The target was a predicted peptidase from Bacillota: MSLVLGKRPELFTRALMCSSQWDGEYESVVKAKTPVYFVIGENDEYYSSKPFKDAYQKLYNLYRKQGLCEKQIEKLLVLDVKDSSYFQRTGITYQHGGGYLFCRDKNIMGWLFKE

The starting nanobody, numbered sequentially along its chain: QVQLVESGGGLVQPGGSLRLSCAASGISLDDAAVGWYRQAPGKQRELVARSPNEYLTYYADSVKGRFTISRDNDKSTVYLQMNSLKPEDTAVYYCNINKYPYFSPDDFESWGQGTQVTVSS

This is the structural model for those sequences.
């Protein structure tokens, strides 16, 4: 997903990034100002939450260099690190397998489909 | 009703330290972006420190290395630790909180009343 987003940001109104890492370009996304939402379990068994934290920080810093104020950036970038309690209330212990929880999450879906 | 109340300001000598607190009532700091701003007499309000989430902080160049923003979500409190204070840091300091609810068309923003910090020899 991040590779396509980096090459063709104009194809996306918004991007939801789940339980992975960012392998694509950053600067094309920043130029297009494509909103990005990162969601991952704090203790994701494959990635941990660090790659998304790092990607968020890199995108944030690129927006700062463009002169955006903090509140403009906050509307373009979301980092949503889910703790173990989020998964446990549905009986899930494997956080990397939580993608179907995210697609049923009213806040995440509300963001994804917000105009 | 959401209220933000700053405290911890006062008069301090150059090189001194102060710790500002911002107690938030009526709102959870979960999913909140928080920040400290300041306004000196005759100047525009400026960003001092920002924490858009629990994992990232940002500082104005003039305070970097001297000031630290932090938060305690369990206590609904935002902090600003100010070390190595200079006369240029004299200002009213304001706490600010934003939330961006996704099922509502309106973003949320709240400001505190401000607390005076005076750095004088």
């Amino acid at each position: 997903m991040s590779l396509v987003l980096g090459k063709r940001p104009e194809l996306f109104t918004r991007a939801l990034m789940c339980s992975s890492q960012w392998d694509g370009e950053y600067e094309s996304v920043v130029k297009a100002k494509t909103p990005v939402y990162f969601v991952i379990g704090e203790n994701d068994e494959y990635y941990s939450s660090k790659p998304f934290k790092d990607a968020y920080q890199k995108l944030y810093n690129l927006y700062r260099k463009q002169g955006l104020c903090e509140k403009q950036i906050e509307k373009l970038l979301v980092l949503d690190v889910k703790d173990s309690s989020y998964f446990q209330r549905t009986g899930i212990t494997y956080q990397h397998g939580g993608g179907y929880l995210f697609c049923r999450d009213k806040n995440i879906m509300g963001w994804l489909f917000k105009e | 009703q959401v209220q933000l109340v700053e405290s911890g300001g006062g008069l301090v000598q150059p090189g001194g330290s102060l710790r500002l607190s911002c107690a938030a009532s009526g709102i959870s700091l979960d999913d909140a972006a928080v920040g400290w701003y300041r306004q000196a007499p005759g100047k525009q309000r400026e960003l001092v420190a920002r924490s858009p989430n629990e994992y990232l902080t940002y500082y104005a160049d003039s305070v970097k290395g001297r000031f630290t923003i932090s938060r305690d979500n369990d206590k609904s409190t935002v902090y600003l630790q100010m070390n190595s204070l200079k006369p240029e840091d004299t200002a009213v300091y304001y706490c600010n909180i934003n939330k961006y609810p996704y099922f509502s068309p309106d973003d949320f923003e709240s400001w505190g009343q401000g607390t005076q910090v005076t750095v004088s020899s």

Every structure and binding outcome here was computed from a model of the interface, not measured.

Step 1 was Y102L + F103A, both in the binder's CDR3. Tyr102 lay against the target's Tyr37, Asn107, Gly110 and Trp111, and Phe103 against its Lys106, Asn107 and Gly110. The pair was predicted to badly underperform the starting design, which remained the baseline. The model found no convincing pose, perhaps because shrinking two neighboring rings removed too much contact surface.

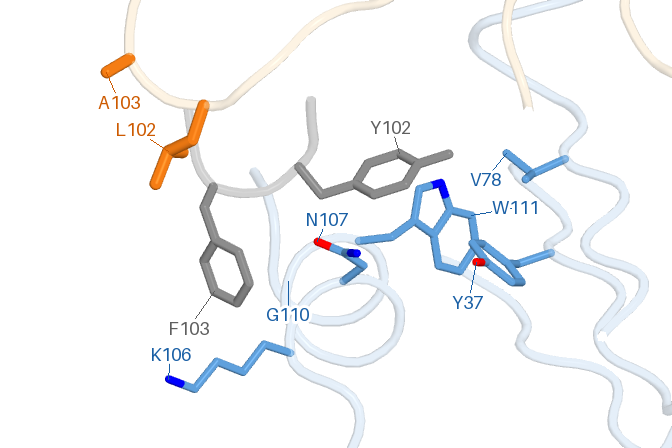
Y102L + F103A near target Tyr37, Asn107 and Trp111, with old side chains gray, new ones orange and target residues blue. The close-ups each come from a single predicted structure, whose polar contacts are dashed; the text follows the consensus of the predictions, so the two can differ.

Step 2 combined Y55W + Y102L. In CDR2, Tyr55 rested on the target's Lys53, Leu79 and Val81, while Tyr102 sat by its Trp111 as before. Versus the baseline, this variant was predicted to bind better, and both mutations carried forward. Trp55 kept the same partners, and Leu102 lost only target Tyr37. That cast suspicion on F103A in step 1, although the larger Trp55 ring may also have compensated for the leucine.

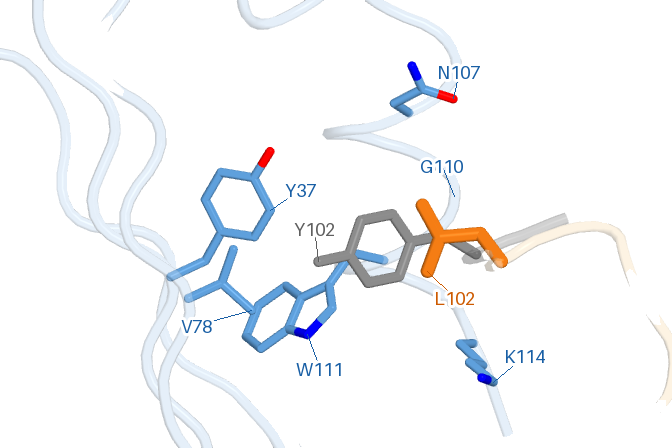
Y102L beside target Tyr37, Asn107, Gly110 and Trp111.

Step 3 tried W55F + L56H + L102G. Trp55 covered the target's Lys53, Leu79 and Val81, Leu56 now touched only its Tyr56, and Leu102 met its Asn107, Gly110 and Trp111. These mutations pushed predicted binding upward and became the new baseline.

Phe55 kept target Lys53 and Val81. His56 hydrogen-bonded to the Lys53 backbone and nestled against Lys53, Tyr56 and Gln57, while Gly102 traded side-chain packing for a backbone hydrogen bond to target Tyr37. Elsewhere, the binder's Pro52 reached target Tyr56 and its Pro101 reached Lys114, though its Asp107 lost packing against Lys75 and its Asp31 drew near the like-charged Asp80. The new hydrogen bonds plausibly helped, but no single mutation could be credited.

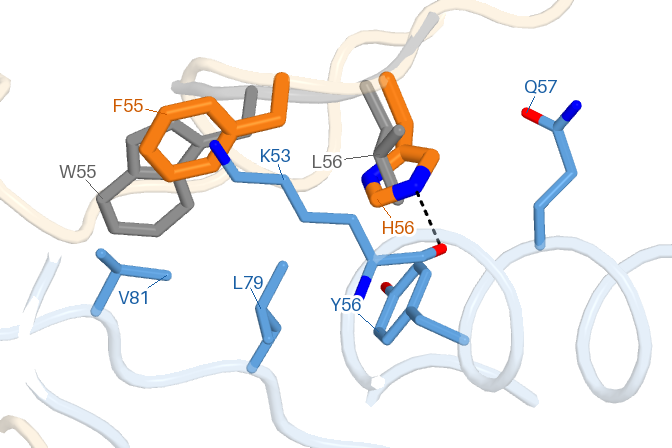
L56H and W55F with target Lys53, Tyr56, Gln57 and Val81.

Step 4 made N96R + Y100H in CDR3. Asn96 hydrogen-bonded to target Lys71, and Tyr100 hydrogen-bonded to target Glu74 while leaning on it and Lys75. The model rated this a far poorer binder than the baseline, with no reliable placement. Arginine may have repelled Lys71, and the shorter histidine may have fallen short of Glu74.

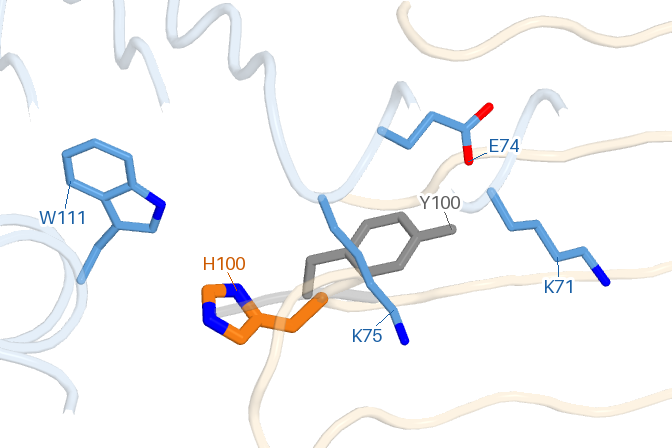
Y100H near target Lys71, Glu74 and Lys75.

Step 5 was A33Y + Y59P + Y100I. Ala33 in CDR1 grazed target Glu74, the backbone of Tyr59 in CDR2 hydrogen-bonded to target Arg64, and Tyr100 held Glu74 and Lys75. If tested, this set would be expected to trail the baseline by a wide margin. Its pose was uncertain, but each mutation carried a risk: tyrosine added bulk, proline constrained the backbone, and isoleucine had no hydroxyl to offer Glu74.

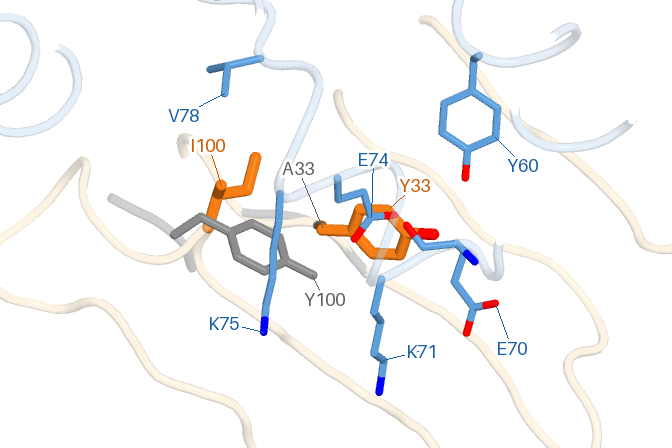
Y100I and A33Y around target Glu70, Glu74 and Lys75.

Step 6 brought A33V + H56L + P105D. Ala33 brushed target Glu74, Pro105 in CDR3 brushed target Lys114, and His56 bonded to the target's Lys53 backbone. The trio was predicted to fall far short of the baseline and did not dock convincingly. Leucine could not supply histidine's hydrogen bond, and replacing the proline may have loosened CDR3.

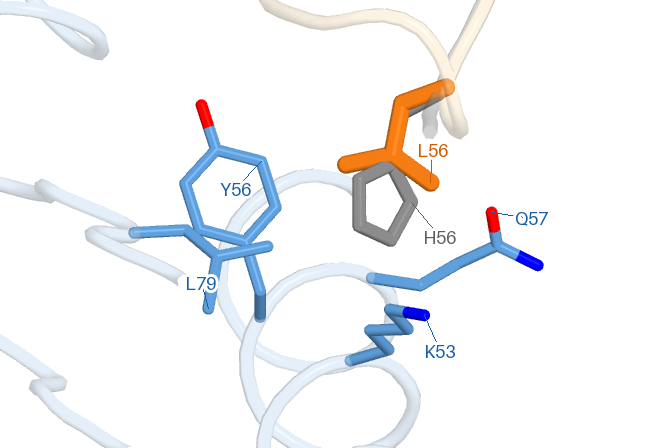
H56L beside target Lys53, Tyr56 and Gln57.

Step 7 introduced tyrosines with F55Y + D106Y + D107Y. Phe55 lay on target Lys53 and Val81. In CDR3, Asp106 had no lasting partner, and Asp107 formed a salt bridge with target Lys75. Against the baseline, computed binding was much worse, and no clear pose emerged. Since Tyr55 had fitted the starting design, losing negative charge near Lys75 seemed the likelier cause.

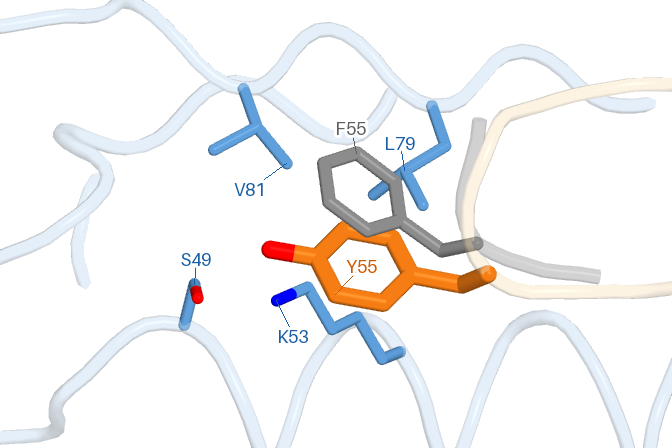
F55Y near target Lys53, Leu79 and Val81.

Step 8 tested A33T + N98D + D106S. Ala33 skimmed target Glu74, Asn98 in CDR3 rested against target Lys71, and Asp106 made no consistent contact. Together they drove predicted binding sharply down, leaving the placement unresolved. An aspartate beside a lysine looked attractive on paper, and the contacts did not explain the drop.

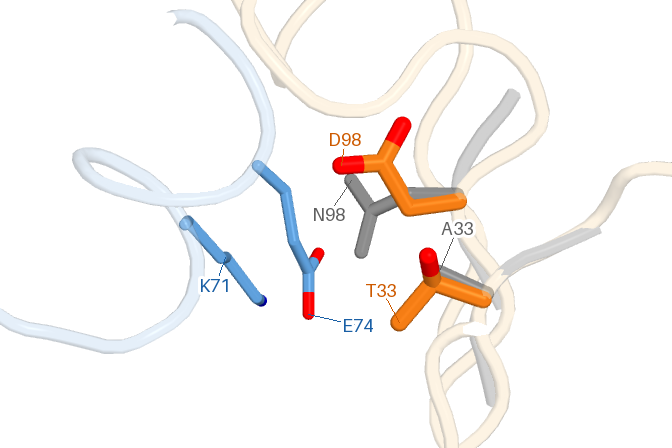
A33T and N98D with target Lys71 and Glu74.

Step 9 paired N98D + E109W. Both CDR3 residues met target Lys71, Asn98 through packing and Glu109 through a salt bridge. The prediction was a much weaker binder than the baseline, without a dependable pose. Tryptophan could not keep the salt bridge, and an acid at 98 apparently did not replace it.

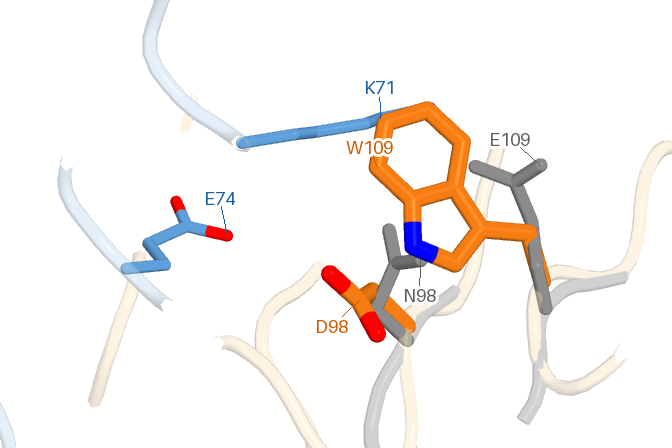
E109W and N98D near target Lys71 and Glu74.

Step 10 turned to CDR2 with N53Y + F55E. Asn53 lightly touched target Tyr56 and Leu79, and Phe55 covered target Lys53 and Val81. In a test, the pair should land well behind the baseline, according to the model, which could not settle on a pose. Glutamate might have paired with Lys53 but was a poor match for the nonpolar Val81, and Tyr53 may have crowded the loop.

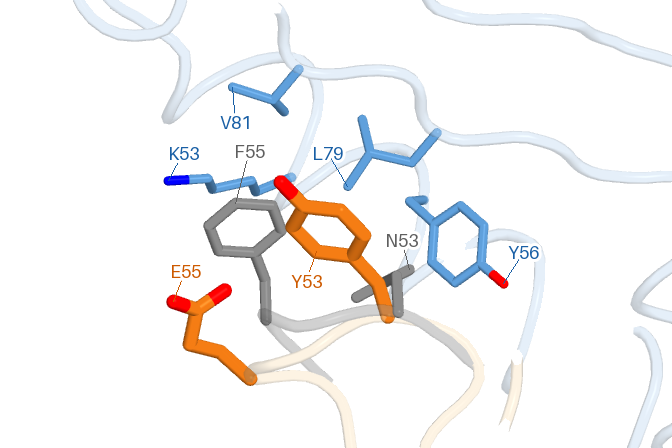
F55E and N53Y by target Lys53, Tyr56, Leu79 and Val81.

Step 11 was P52L + Y59N + P101S. Pro52 in CDR2 tucked against the target's Tyr56, Tyr60 and Glu74, the Tyr59 backbone bonded to its Arg64, and Pro101 in CDR3 met its Lys114. The set was computed to perform far below the baseline, with no trustworthy docking. Prolines stiffen loops as well as making contacts, so removing them may have cost both shape and fit.

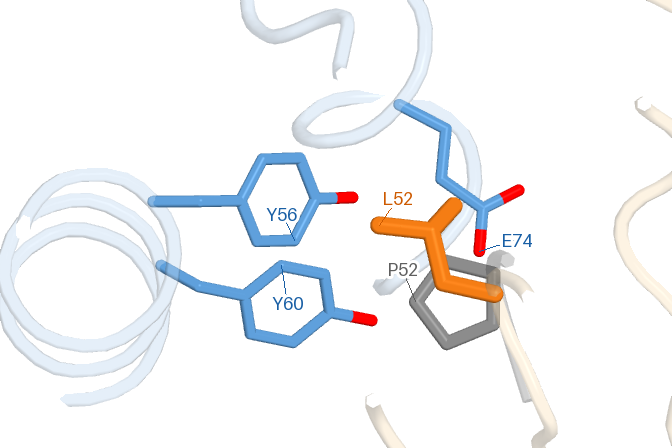
P52L among target Tyr56, Tyr60 and Glu74.

Step 12 used N53Y + F55V, again changing the light contact with target Tyr56 and Leu79 and the ring over target Lys53 and Val81. Compared with the baseline, it was predicted to bind much less well, and its position was unclear. Valine was nonpolar but perhaps too short to span the patch. Because N53Y also appeared in step 10, it could equally have explained both results.

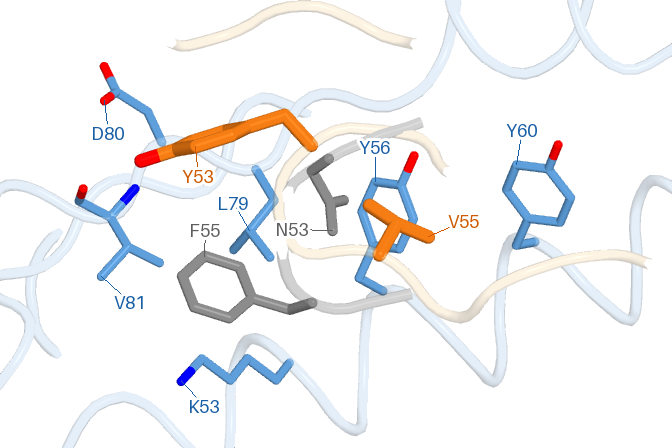
F55V and N53Y near target Lys53, Tyr56, Leu79 and Val81.

Step 13 combined A33L + N98R + F103G. Ala33 was at the edge of target Glu74, Asn98 touched target Lys71, and Phe103, in this baseline, sat on the target's strand residues Val78 and Asp80. Modelled binding moved steeply downward, and no credible pose remained. Glycine would have left the strand uncovered, while arginine would have brought positive charge toward Lys71.

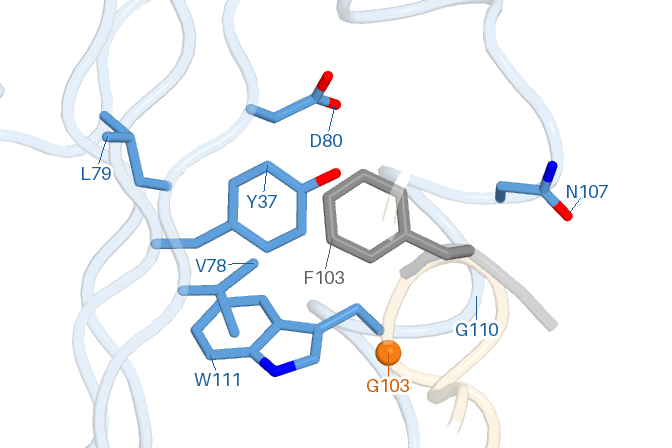
F103G by target Val78, Leu79 and Asp80.

Step 14 made Y58V + Y100P. Tyr58 in CDR2 leaned on target Tyr60 and Arg64, and Tyr100 engaged target Glu74 and Lys75. This was likely a far poorer binder than the baseline, by the model's estimate, and it could not be placed with confidence. Neither replacement offered a broad ring to lie along these long side chains, and proline could not reproduce the hydrogen bond to Glu74.

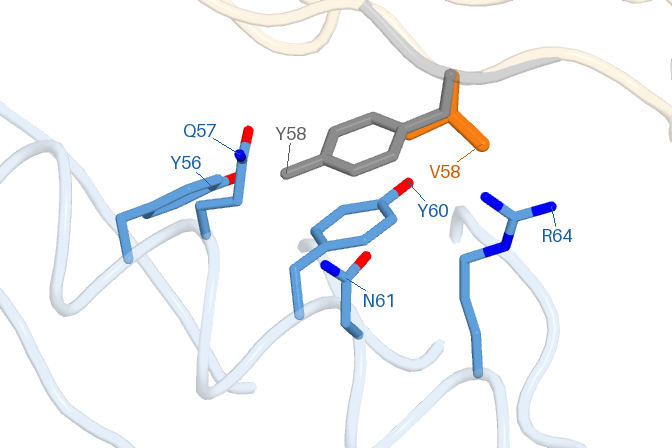
Y58V beside target Tyr60, Asn61 and Arg64.

Step 15 tried Y58K + F103L, replacing the ring against target Tyr60 and Arg64 and the ring against target Val78 and Asp80. Put to a test, it would be expected to finish far behind the baseline. With the pose in doubt, one plausible reason was repulsion between the new lysine and Arg64. Leucine may also have covered the strand less fully than phenylalanine.

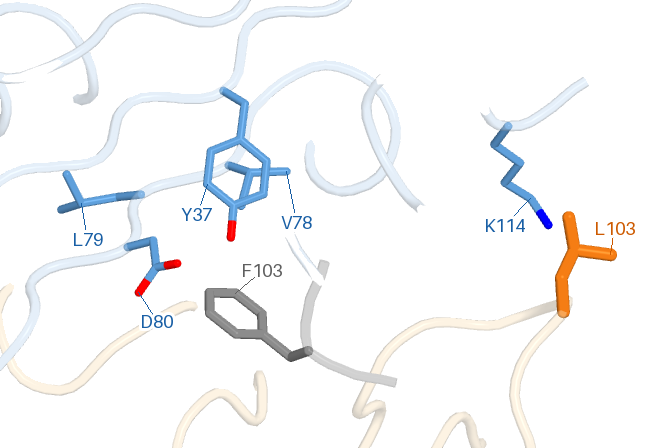
F103L near target Val78, Leu79 and Asp80.

Step 16 was Y59N + N98E. Tyr59 reached target Arg64 through its backbone, and Asn98 lay against target Lys71. The pair was predicted to underperform the baseline heavily and gave no firm pose. The contacts offered little explanation, since asparagine could in principle keep a backbone bond. As in steps 8 and 9, an acid at 98 brought no evident benefit.

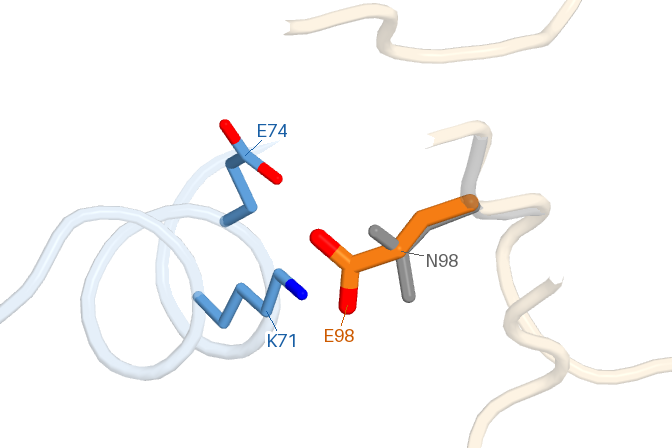
N98E with target Lys71 and Glu74.

Step 17 paired N98G + D106E. Asn98 touched target Lys71, whereas Asp106 had no regular target contact. Versus the baseline, predicted binding was far worse, with no well-defined complex. D106E preserved the charge, so suspicion fell on the glycine, which removed the packing at 98 and may have made CDR3 more flexible.

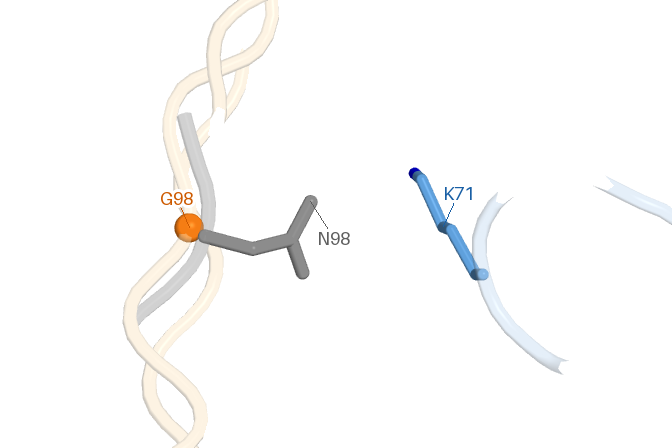
N98G beside target Lys71.

Step 18 tested H56L + P101Q. His56 bonded to the target's Lys53 backbone and fitted against its Lys53, Tyr56 and Gln57, while Pro101 touched its Lys114. The mutations sent computed binding far lower, and the model could not place the binder reliably. This echoed step 6 and suggested that the histidine mattered, though both steps also removed a CDR3 proline, and Leu56 had been tolerated in earlier baselines.

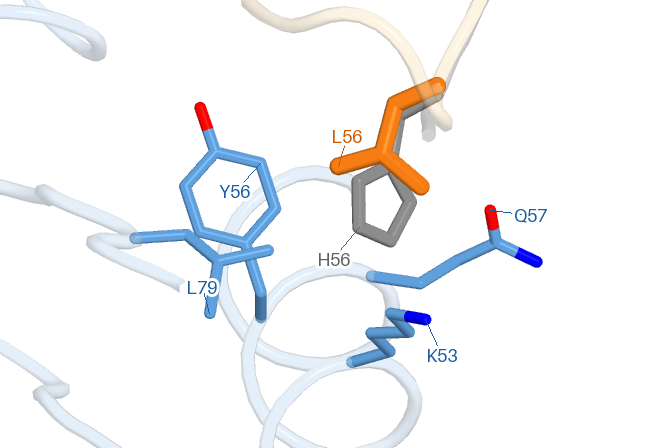
H56L among target Lys53, Tyr56 and Gln57.

The best design overall came from step 3 and differed from the start by Y55F + L56H + Y102G. It had a confidently modelled interface and was predicted to bind far better than the starting nanobody: QVQLVESGGGLVQPGGSLRLSCAASGISLDDAAVGWYRQAPGKQRELVARSPNEFHTYYADSVKGRFTISRDNDKSTVYLQMNSLKPEDTAVYYCNINKYPGFSPDDFESWGQGTQVTVSS

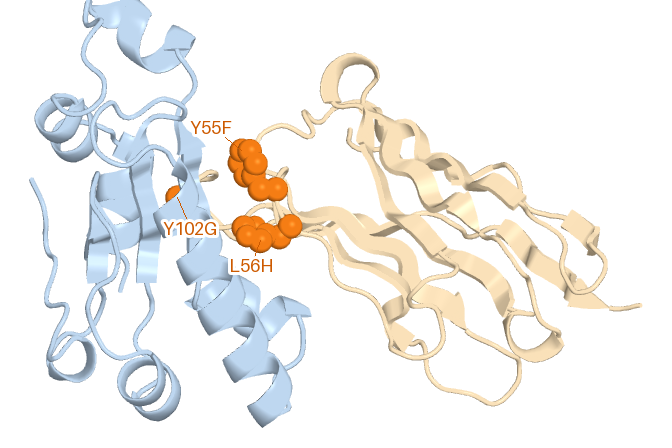
The whole final complex, with the target pale blue, the binder pale orange and side chains that differ from the start as orange spheres.

For this target, the predictions favored a CDR2 with a compact proline at 52, an aromatic ring at 55 over target Lys53 and Val81, and a histidine at 56 able to hydrogen-bond to the Lys53 backbone. The binder's Tyr58 and the backbone of its Tyr59 held target Arg64. In CDR3, they favored tyrosine at 100 for target Glu74, proline at 101, a ring at 103, and glycine at 102, where a backbone bond to target Tyr37 took the place of bulk.

Charge and polarity completed the fit. The binder's neutral Asn96 and Asn98 and acidic Glu109 met target Lys71, its Asp107 paired with Lys75, its Arg50 paired with Glu74, and its framework Tyr37 and Leu47 held Glu70. Because mutations always came in groups, the warnings are inferences: the predictions argued against enlarging binder Ala33 or Asn53, replacing the loop prolines, trimming the rings at 55, 58, 100 and 103, giving up salt bridges, or pointing positive charge at target Arg64 and Lys71.